Fitting a minibinder to a plasmid stabilization protein

The surface this binder covers is a mostly helical face of a plasmid stabilization protein from Pseudomonadota. Leucine, isoleucine, valine, methionine and alanine side chains lie there among acidic and basic ones.

Target sequence: MRLVQWSNDALDDLEKQIVHIAMDNATAARQVAKRIRETGDALKEFATGRPGRVSGTYEKSVNRLPYIIVYALNDGDTVLTILRVVHTARNWPEDDWPER

The starting binder, a helical chain of 77 residues: SLRRLAREFLSFLFRRYREHLRHGLPPPSREEARATFDEFMAERAAAGGHHHHHHYHRRDLRLMKDFVIDFFLGLFQ

This is the structural model for those sequences.
């Protein structure tokens, strides 16, 4: 198992995403926050993300939600740092292709 | 507006308890979160130099405070 830590930028991203949703739908915001944290925490056992758009980073999609977790690993893969939480797009129908 | 105040308070909670969120530390107690609201309001009053006449009904303010606190503490579950 590796240590997972959240950068200040990732926590700021999380705050912005969750605060935005919570003003209109607290239940949805809580569920989104839970899924994002669970997806990030699961990386401690299995770092299953894809090579990211930025060299040296990886990206893990949050299942069935329009969010990507961007992370990096230190030398030796003992520490995983979550760098950003990114909303994938505003055009949900065009960007949210049918799930398989 | 009360909605904007709620948003600002929630953001204040995220920053005040950032290390709890970063490291998965135990959440603050409800009493601590209520004290943090008082801190938030005091900082807001000190930073604002106008709108001294802006007034929220006590019941609405209390309900908003409790709602935001319940939401934030729920993030630790």
């Amino acid at each position: 198992m590796r240590l997972v830590q959240w950068s200040n930028d990732a926590l700021d991203d999380l705050e912005k995403q969750i605060v935005h949703i919570a003003m209109d739908n607290a239940t949805a915001a809580r569920q989104v926050a839970k899924r994002i944290r669970e997806t990030g925490d699961a990386l401690k056992e299995f770092a299953t993300g894809r090579p990211g758009r930025v060299s040296g980073t990886y990206e893990k999609s949050v299942n069935r939600l329009p969010y990507i977790i961007v992370y990096a690993l230190n030398d030796g893969d003992t520490v995983l740092t979550i760098l950003r939480v990114v909303h994938t797009a505003r055009n949900w129908p065009e960007d949210d292709w049918p799930e398989r | 507006s009360l909605r904007r105040l709620a948003r600002e308070f929630l953001s204040f909670l995220f920053r005040r308890y950032r290390e709890h969120l970063r490291h998965g530390l135990p959440p603050p107690s409800r009493e601590e979160a209520r004290a943090t609201f008082d801190e938030f309001m005091a900082e807001r009053a000190a930073a604002g130099g106008h709108h001294h006449h802006h007034h929220y009904h006590r019941r609405d303010l209390r309900l908003m405070k409790d709602f935001v606190i319940d939401f934030f503490l729920g993030l630790f579950q």

All structures and outcomes here are computed rather than measured, with binding judged from models of the complex. Each step mutates the working design, the best binder so far.

Problem: After the Ala6 to Val mutation, does predicted binding go down?

Solution: No, it stays about level, and the working design keeps Ala6. In the binder's first helix, alanine only grazes target Met23, while valine rests against it, to no evident benefit.

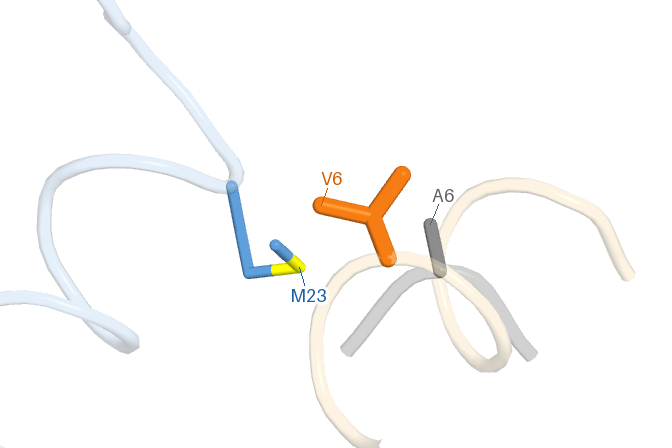
Ala6 to Val beside target Met23, with the old side chain gray, the new one orange and the target's residues blue. The close-ups each come from a single predicted structure, whose polar contacts are dashed; only those that persist from model to model count as bonds in the text.

Problem: After Phe71 to Met, does the binder hold the target more or less avidly?

Solution: More avidly, the prediction says, and Met71 joins the working design. From the fourth helix, phenylalanine touches target Ile18, Ala22, Ala29 and Arg30, with a backbone hydrogen bond to Arg30. Methionine keeps just the packing against Ile18 and Arg30. Its flexibility may let the binder settle differently: binder Phe14 and Leu75 gain contacts, while Arg3, Arg7 and Leu10 lose some.

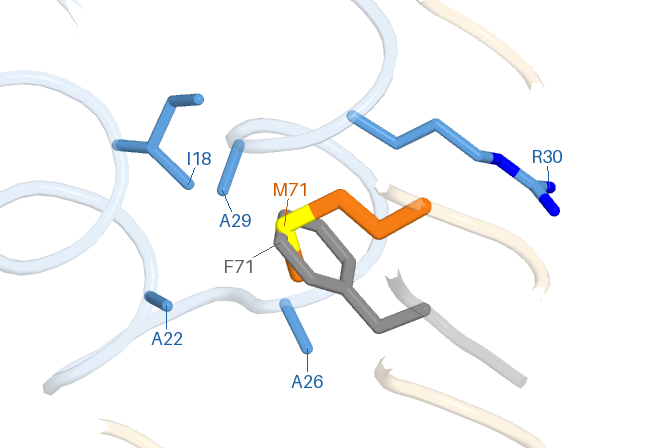
Phe71 to Met among target Ile18, Ala22, Ala26, Ala29 and Arg30.

Problem: Might a variant with Phe14 to Tyr and Arg18 to Ile be expected to bind more poorly?

Solution: Yes, far poorer binding is expected, and both are discarded. In the first helix, Phe14 covers target Leu11, Leu14, Glu15 and Ile18, while binder Arg18 brushes target Asn8 and Leu11. The variant cannot be placed reliably, so its contacts are unknown.

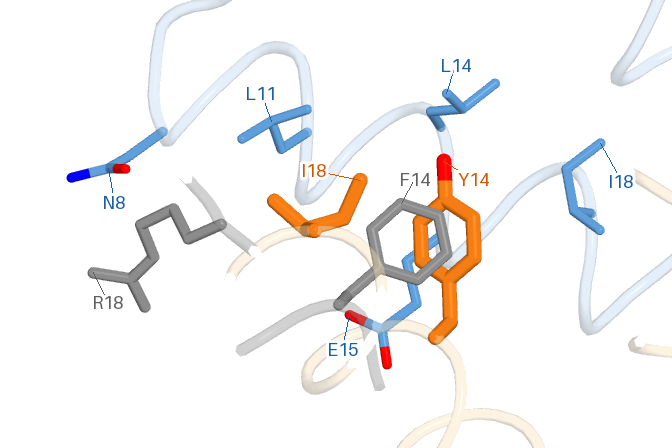
Phe14 to Tyr and Arg18 to Ile, with target Asn8, Leu11, Leu14, Glu15 and Ile18.

Problem: With Phe14 to Tyr and Arg18 to Glu, does predicted binding fall?

Solution: Yes, steeply, and neither is kept. Again no dependable pose emerges. Tyrosine's hydroxyl may suit the largely nonpolar patch poorly, or losing arginine may be the trouble; these paired mutations cannot separate the two.

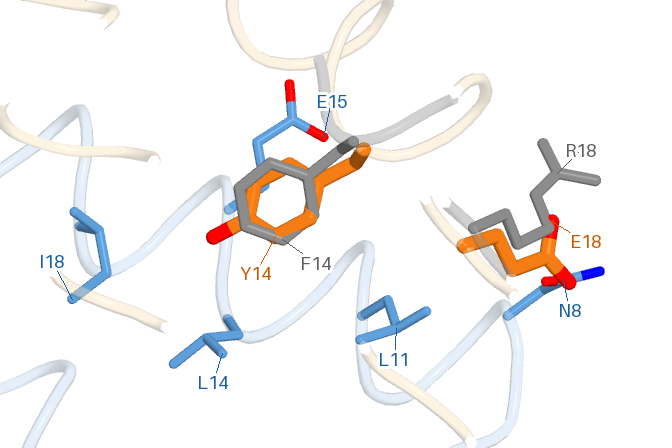
Phe14 to Tyr and Arg18 to Glu, with target Asn8, Leu11, Leu14, Glu15 and Ile18.

Problem: After Phe67 to Trp and Leu75 to Glu, is binding more or less avid?

Solution: Less avid in the model, so the working design stands. In the fourth helix, position 67 moves from target Ala26 to Ala22 and Met23, and position 75 trades packing against target Ala33 for a salt bridge with Arg37. The binder shifts, and its Ser11 loses a hydrogen bond to target Glu15. Either mutation could be responsible.

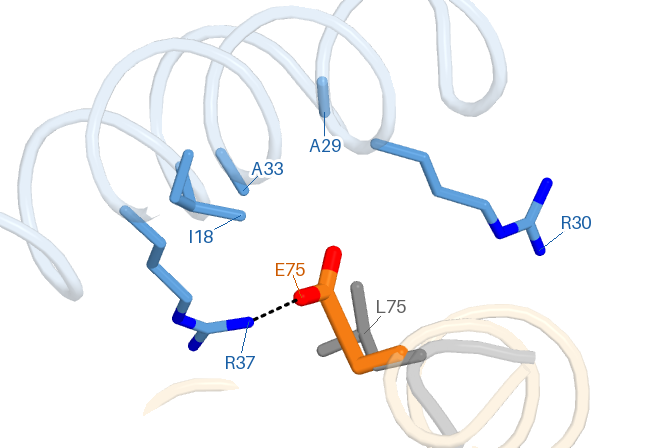
Leu75 to Glu near target Ala33 and Arg37, with the old binder laid onto the new pose.

Problem: Might the Gly24 to Arg variant be expected to bind more poorly?

Solution: No, it is predicted to bind better, and Arg24 is carried forward. Glycine in this binder loop hardly reaches target Arg37. Arginine forms a salt bridge with target Asp41, despite lying near the like charge of Arg37. Binder Arg3, Arg7 and Leu10 also regain contacts, so the benefit may extend beyond the loop.

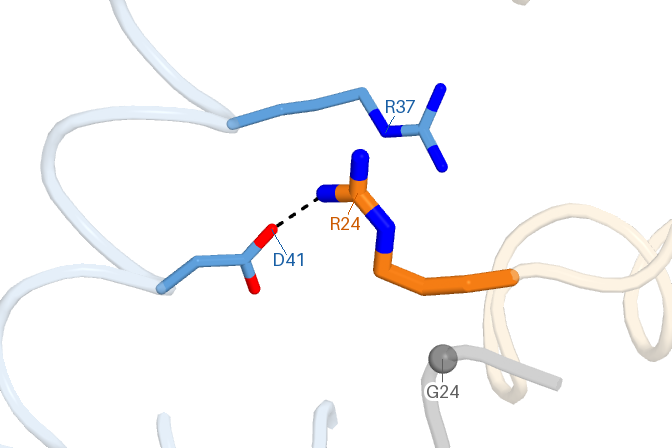
Gly24 to Arg beside target Arg37 and Asp41.

Problem: After the Leu21 to Gln mutation, does computed binding go down?

Solution: Yes, sharply, and Leu21 stays. This first-helix leucine makes a backbone hydrogen bond to target Arg37, and the variant has no trustworthy pose. Glutamine has the same backbone, so that contact does not explain the loss. The position may need a more hydrophobic side chain.

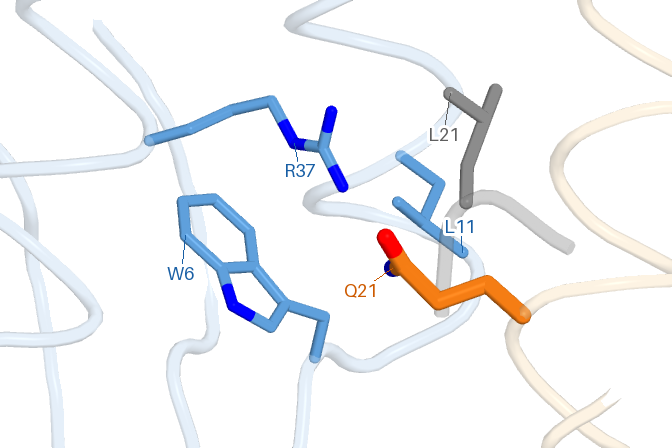
Leu21 to Gln near target Trp6, Leu11 and Arg37, with the variant laid onto the earlier pose.

Problem: After Arg18 to Tyr, does the binder bind more or less avidly?

Solution: Far less avidly, by prediction, and tyrosine is dropped. In the working design, Arg18 hydrogen-bonds to the backbone of target Asn8, lies against Leu11 and forms a salt bridge with Asp12. Tyrosine retains only the Leu11 contact, suggesting that arginine's charge and hydrogen bonding matter.

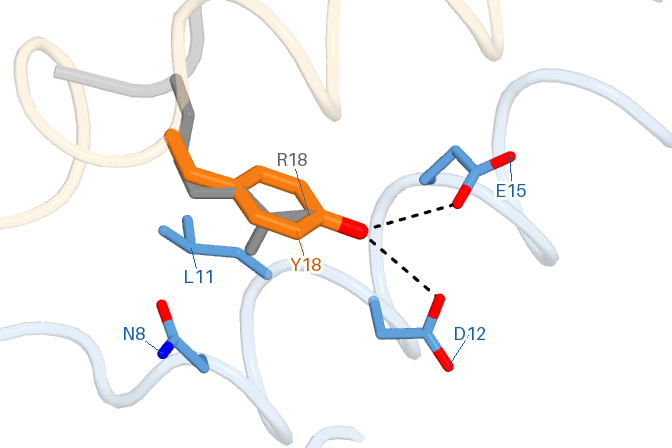
Arg18 to Tyr with target Asn8, Leu11, Asp12 and Glu15.

Problem: Might the Arg18 to Trp variant be expected to bind more weakly?

Solution: Yes, much weaker binding is expected, and Arg18 remains. Tryptophan spreads over target Trp6, Leu11, Leu14 and Arg37, but gives up the polar links to Asn8 and Asp12. Binder Phe14 also leaves target Ile18 and Val19. Broader packing apparently cannot replace a positive charge beside this acidic patch.

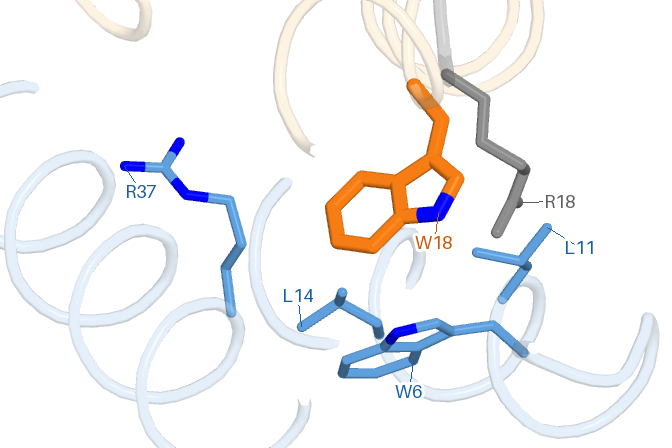
Arg18 to Trp with target Trp6, Leu11, Leu14 and Arg37, the old binder laid onto the new pose.

Problem: With Ala6 to Gly and Arg24 to Met, does predicted binding drop?

Solution: No, it holds roughly level, and the working design is unchanged. Glycine loses the faint touch on target Met23. Methionine replaces the salt bridge with packing against target Val4 and Asp41, and removes the like charge near Arg37. The bridge therefore seems dispensable, perhaps because another long side chain can reach this area.

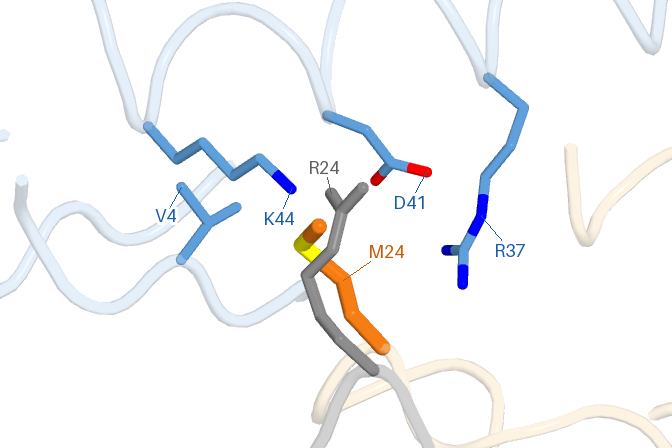
Arg24 to Met near target Val4, Arg37, Asp41 and Lys44, the old binder laid onto the new pose.

Problem: After Leu10 to Ile, is the target bound more or less avidly?

Solution: Less avidly, the model suggests, so Leu10 is retained. Both side chains meet target Val19 from the first helix, but binder Arg3 and Arg15 lose their salt bridges to target Asp24 and Glu15, respectively. Branching closer to the backbone may alter how the helix sits.

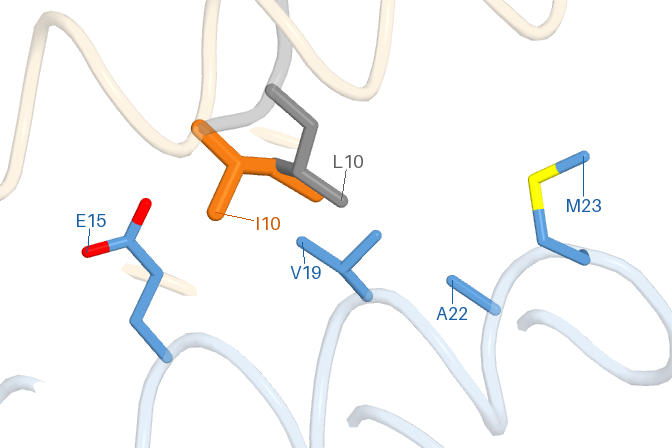
Leu10 to Ile with target Glu15, Val19, Ala22 and Met23.

Problem: Might a variant with Arg7 to Lys and Ala35 to Arg be expected to bind more poorly?

Solution: No, better binding is expected, and both enter the working design. Lysine in the first helix lies against target Val19 and Met23, as arginine does. Position 35, in the second helix, makes no lasting target contact either way. Binder Ala6 and Phe67 gain packing against target Met23, and binder Met71 against target Ile18. That closer fit may help, but neither mutation can be credited alone.

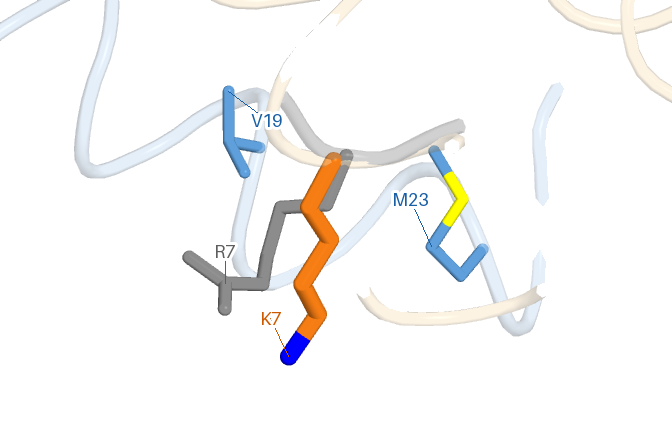
Arg7 to Lys beside target Val19 and Met23.

Problem: After Phe14 to Met and Leu21 to Tyr, does predicted binding go down?

Solution: No, it goes up, and both are adopted. Methionine preserves the packing against target Glu15 and Ile18. Tyrosine keeps the backbone hydrogen bond to target Arg37 and adds packing against Leu11 and Leu14, while binder Arg18 gains a salt bridge to target Glu15. Covering those leucines with a ring plausibly helps, though the gain belongs to the pair.

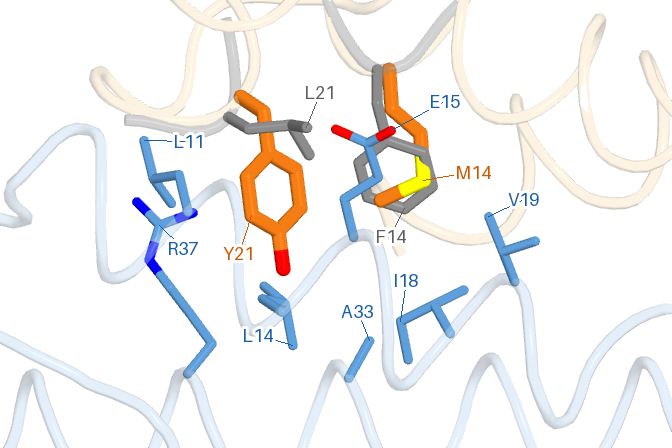
Phe14 to Met and Leu21 to Tyr, with target Leu11, Leu14, Glu15, Ile18 and Arg37.

Problem: After Lys7 to Met and Met71 to Trp, is binding more or less avid?

Solution: Far less avid, as computed, and both are rejected. Met7 adds target Ala22 to lysine's contacts. Trp71 exchanges target Ala22 for Ile18 and hydrogen-bonds to the backbone of Ala26. Binder Ala6 and Phe67, however, lose target Met23. The bulky ring may disturb the fit, or the lost charge at position 7 may matter.

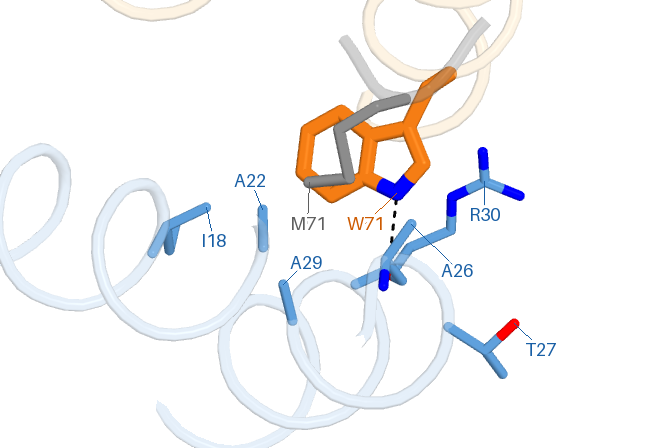
Met71 to Trp among target Ile18, Ala22, Ala26, Ala29 and Arg30.

Problem: Might Ala6 to Val, made in the present working design, be expected to weaken binding?

Solution: Yes, far poorer binding is expected, and Ala6 stays. Both residues rest against target Met23. Binder Phe67 loses that contact, while binder Arg15 gains a salt bridge to target Asp12, changes that hardly explain so large a drop. The same mutation is neutral in the first step, where alanine only grazes Met23, so the closer fit may now leave valine too little room.

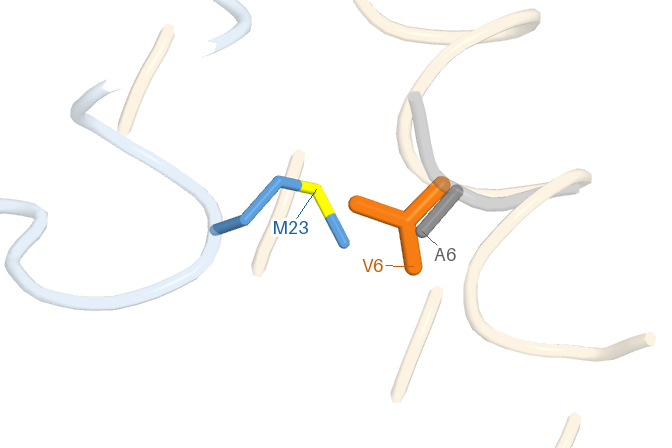
Ala6 to Val beside target Met23.

Problem: With Arg22 to Leu and Asp70 to His, does modelled binding fall?

Solution: Yes, it falls, and neither is kept. From the first helix, Arg22 hydrogen-bonds to target Asn8, the backbone of Trp6 and, through its own backbone, Arg37. Leucine keeps contact with target Leu11 and leans on Trp6, but makes none of these bonds. In the fourth helix, position 70 loses a glancing contact with target Arg30. The missing hydrogen bonds are a plausible cause, though not an isolated one.

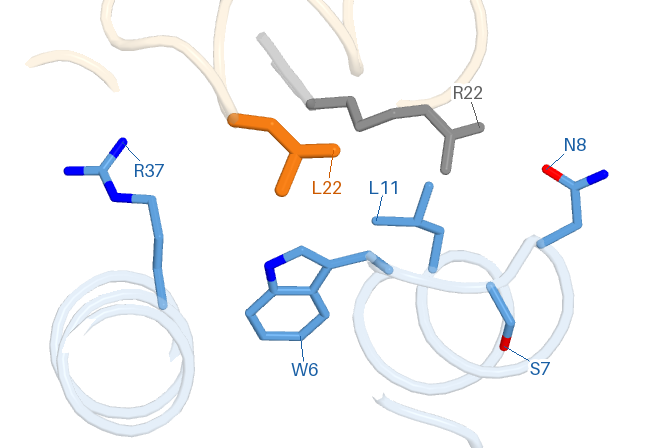
Arg22 to Leu with target Trp6, Ser7, Asn8, Leu11 and Arg37.

The best design overall carries Arg7 to Lys, Phe14 to Met, Leu21 to Tyr, Gly24 to Arg, Ala35 to Arg and Phe71 to Met. Its interface is confidently modelled, and it is predicted to bind far better than the start.

Final sequence: SLRRLAKEFLSFLMRRYREHYRHRLPPPSREEARRTFDEFMAERAAAGGHHHHHHYHRRDLRLMKDFVIDMFLGLFQ

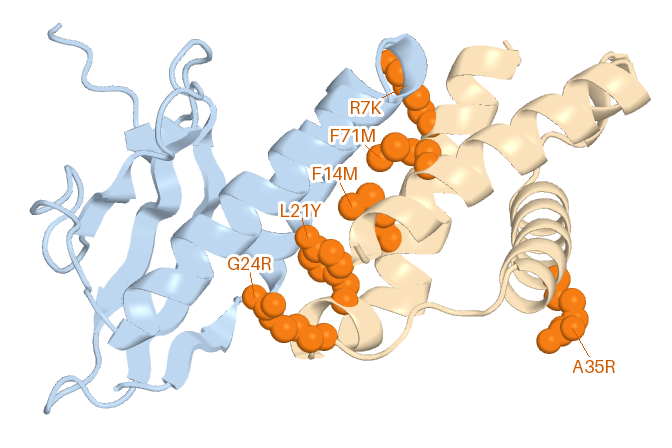
The final complex, with the target pale blue, the binder pale orange and the side chains that differ from the start as orange spheres.

The predictions favor a binder whose first helix carries most of the interface. Around target Val19 and Met23, they favor a small Ala6, a long Lys7, and leucine over isoleucine at position 10. Binder Ser11, Arg15 and Arg18 supply polar partners for the acidic patch at target Asp12 and Glu15, and binder Arg22 adds hydrogen bonds nearby. Met14 and Tyr21, favored as a pair, cover target Leu11, Leu14 and Ile18. Beyond that helix, the models prefer a long side chain at position 24 reaching target Asp41, and a flexible Met71 flanked by nonpolar Phe67 and Leu75.

The predictions argue most clearly against replacing Arg18, putting glutamine at position 21, or using valine at position 6 once the fit is close. Tyr14, Leu22, Trp67, Trp71 and Glu75 also merit caution in the binder, though each is tested only alongside another mutation.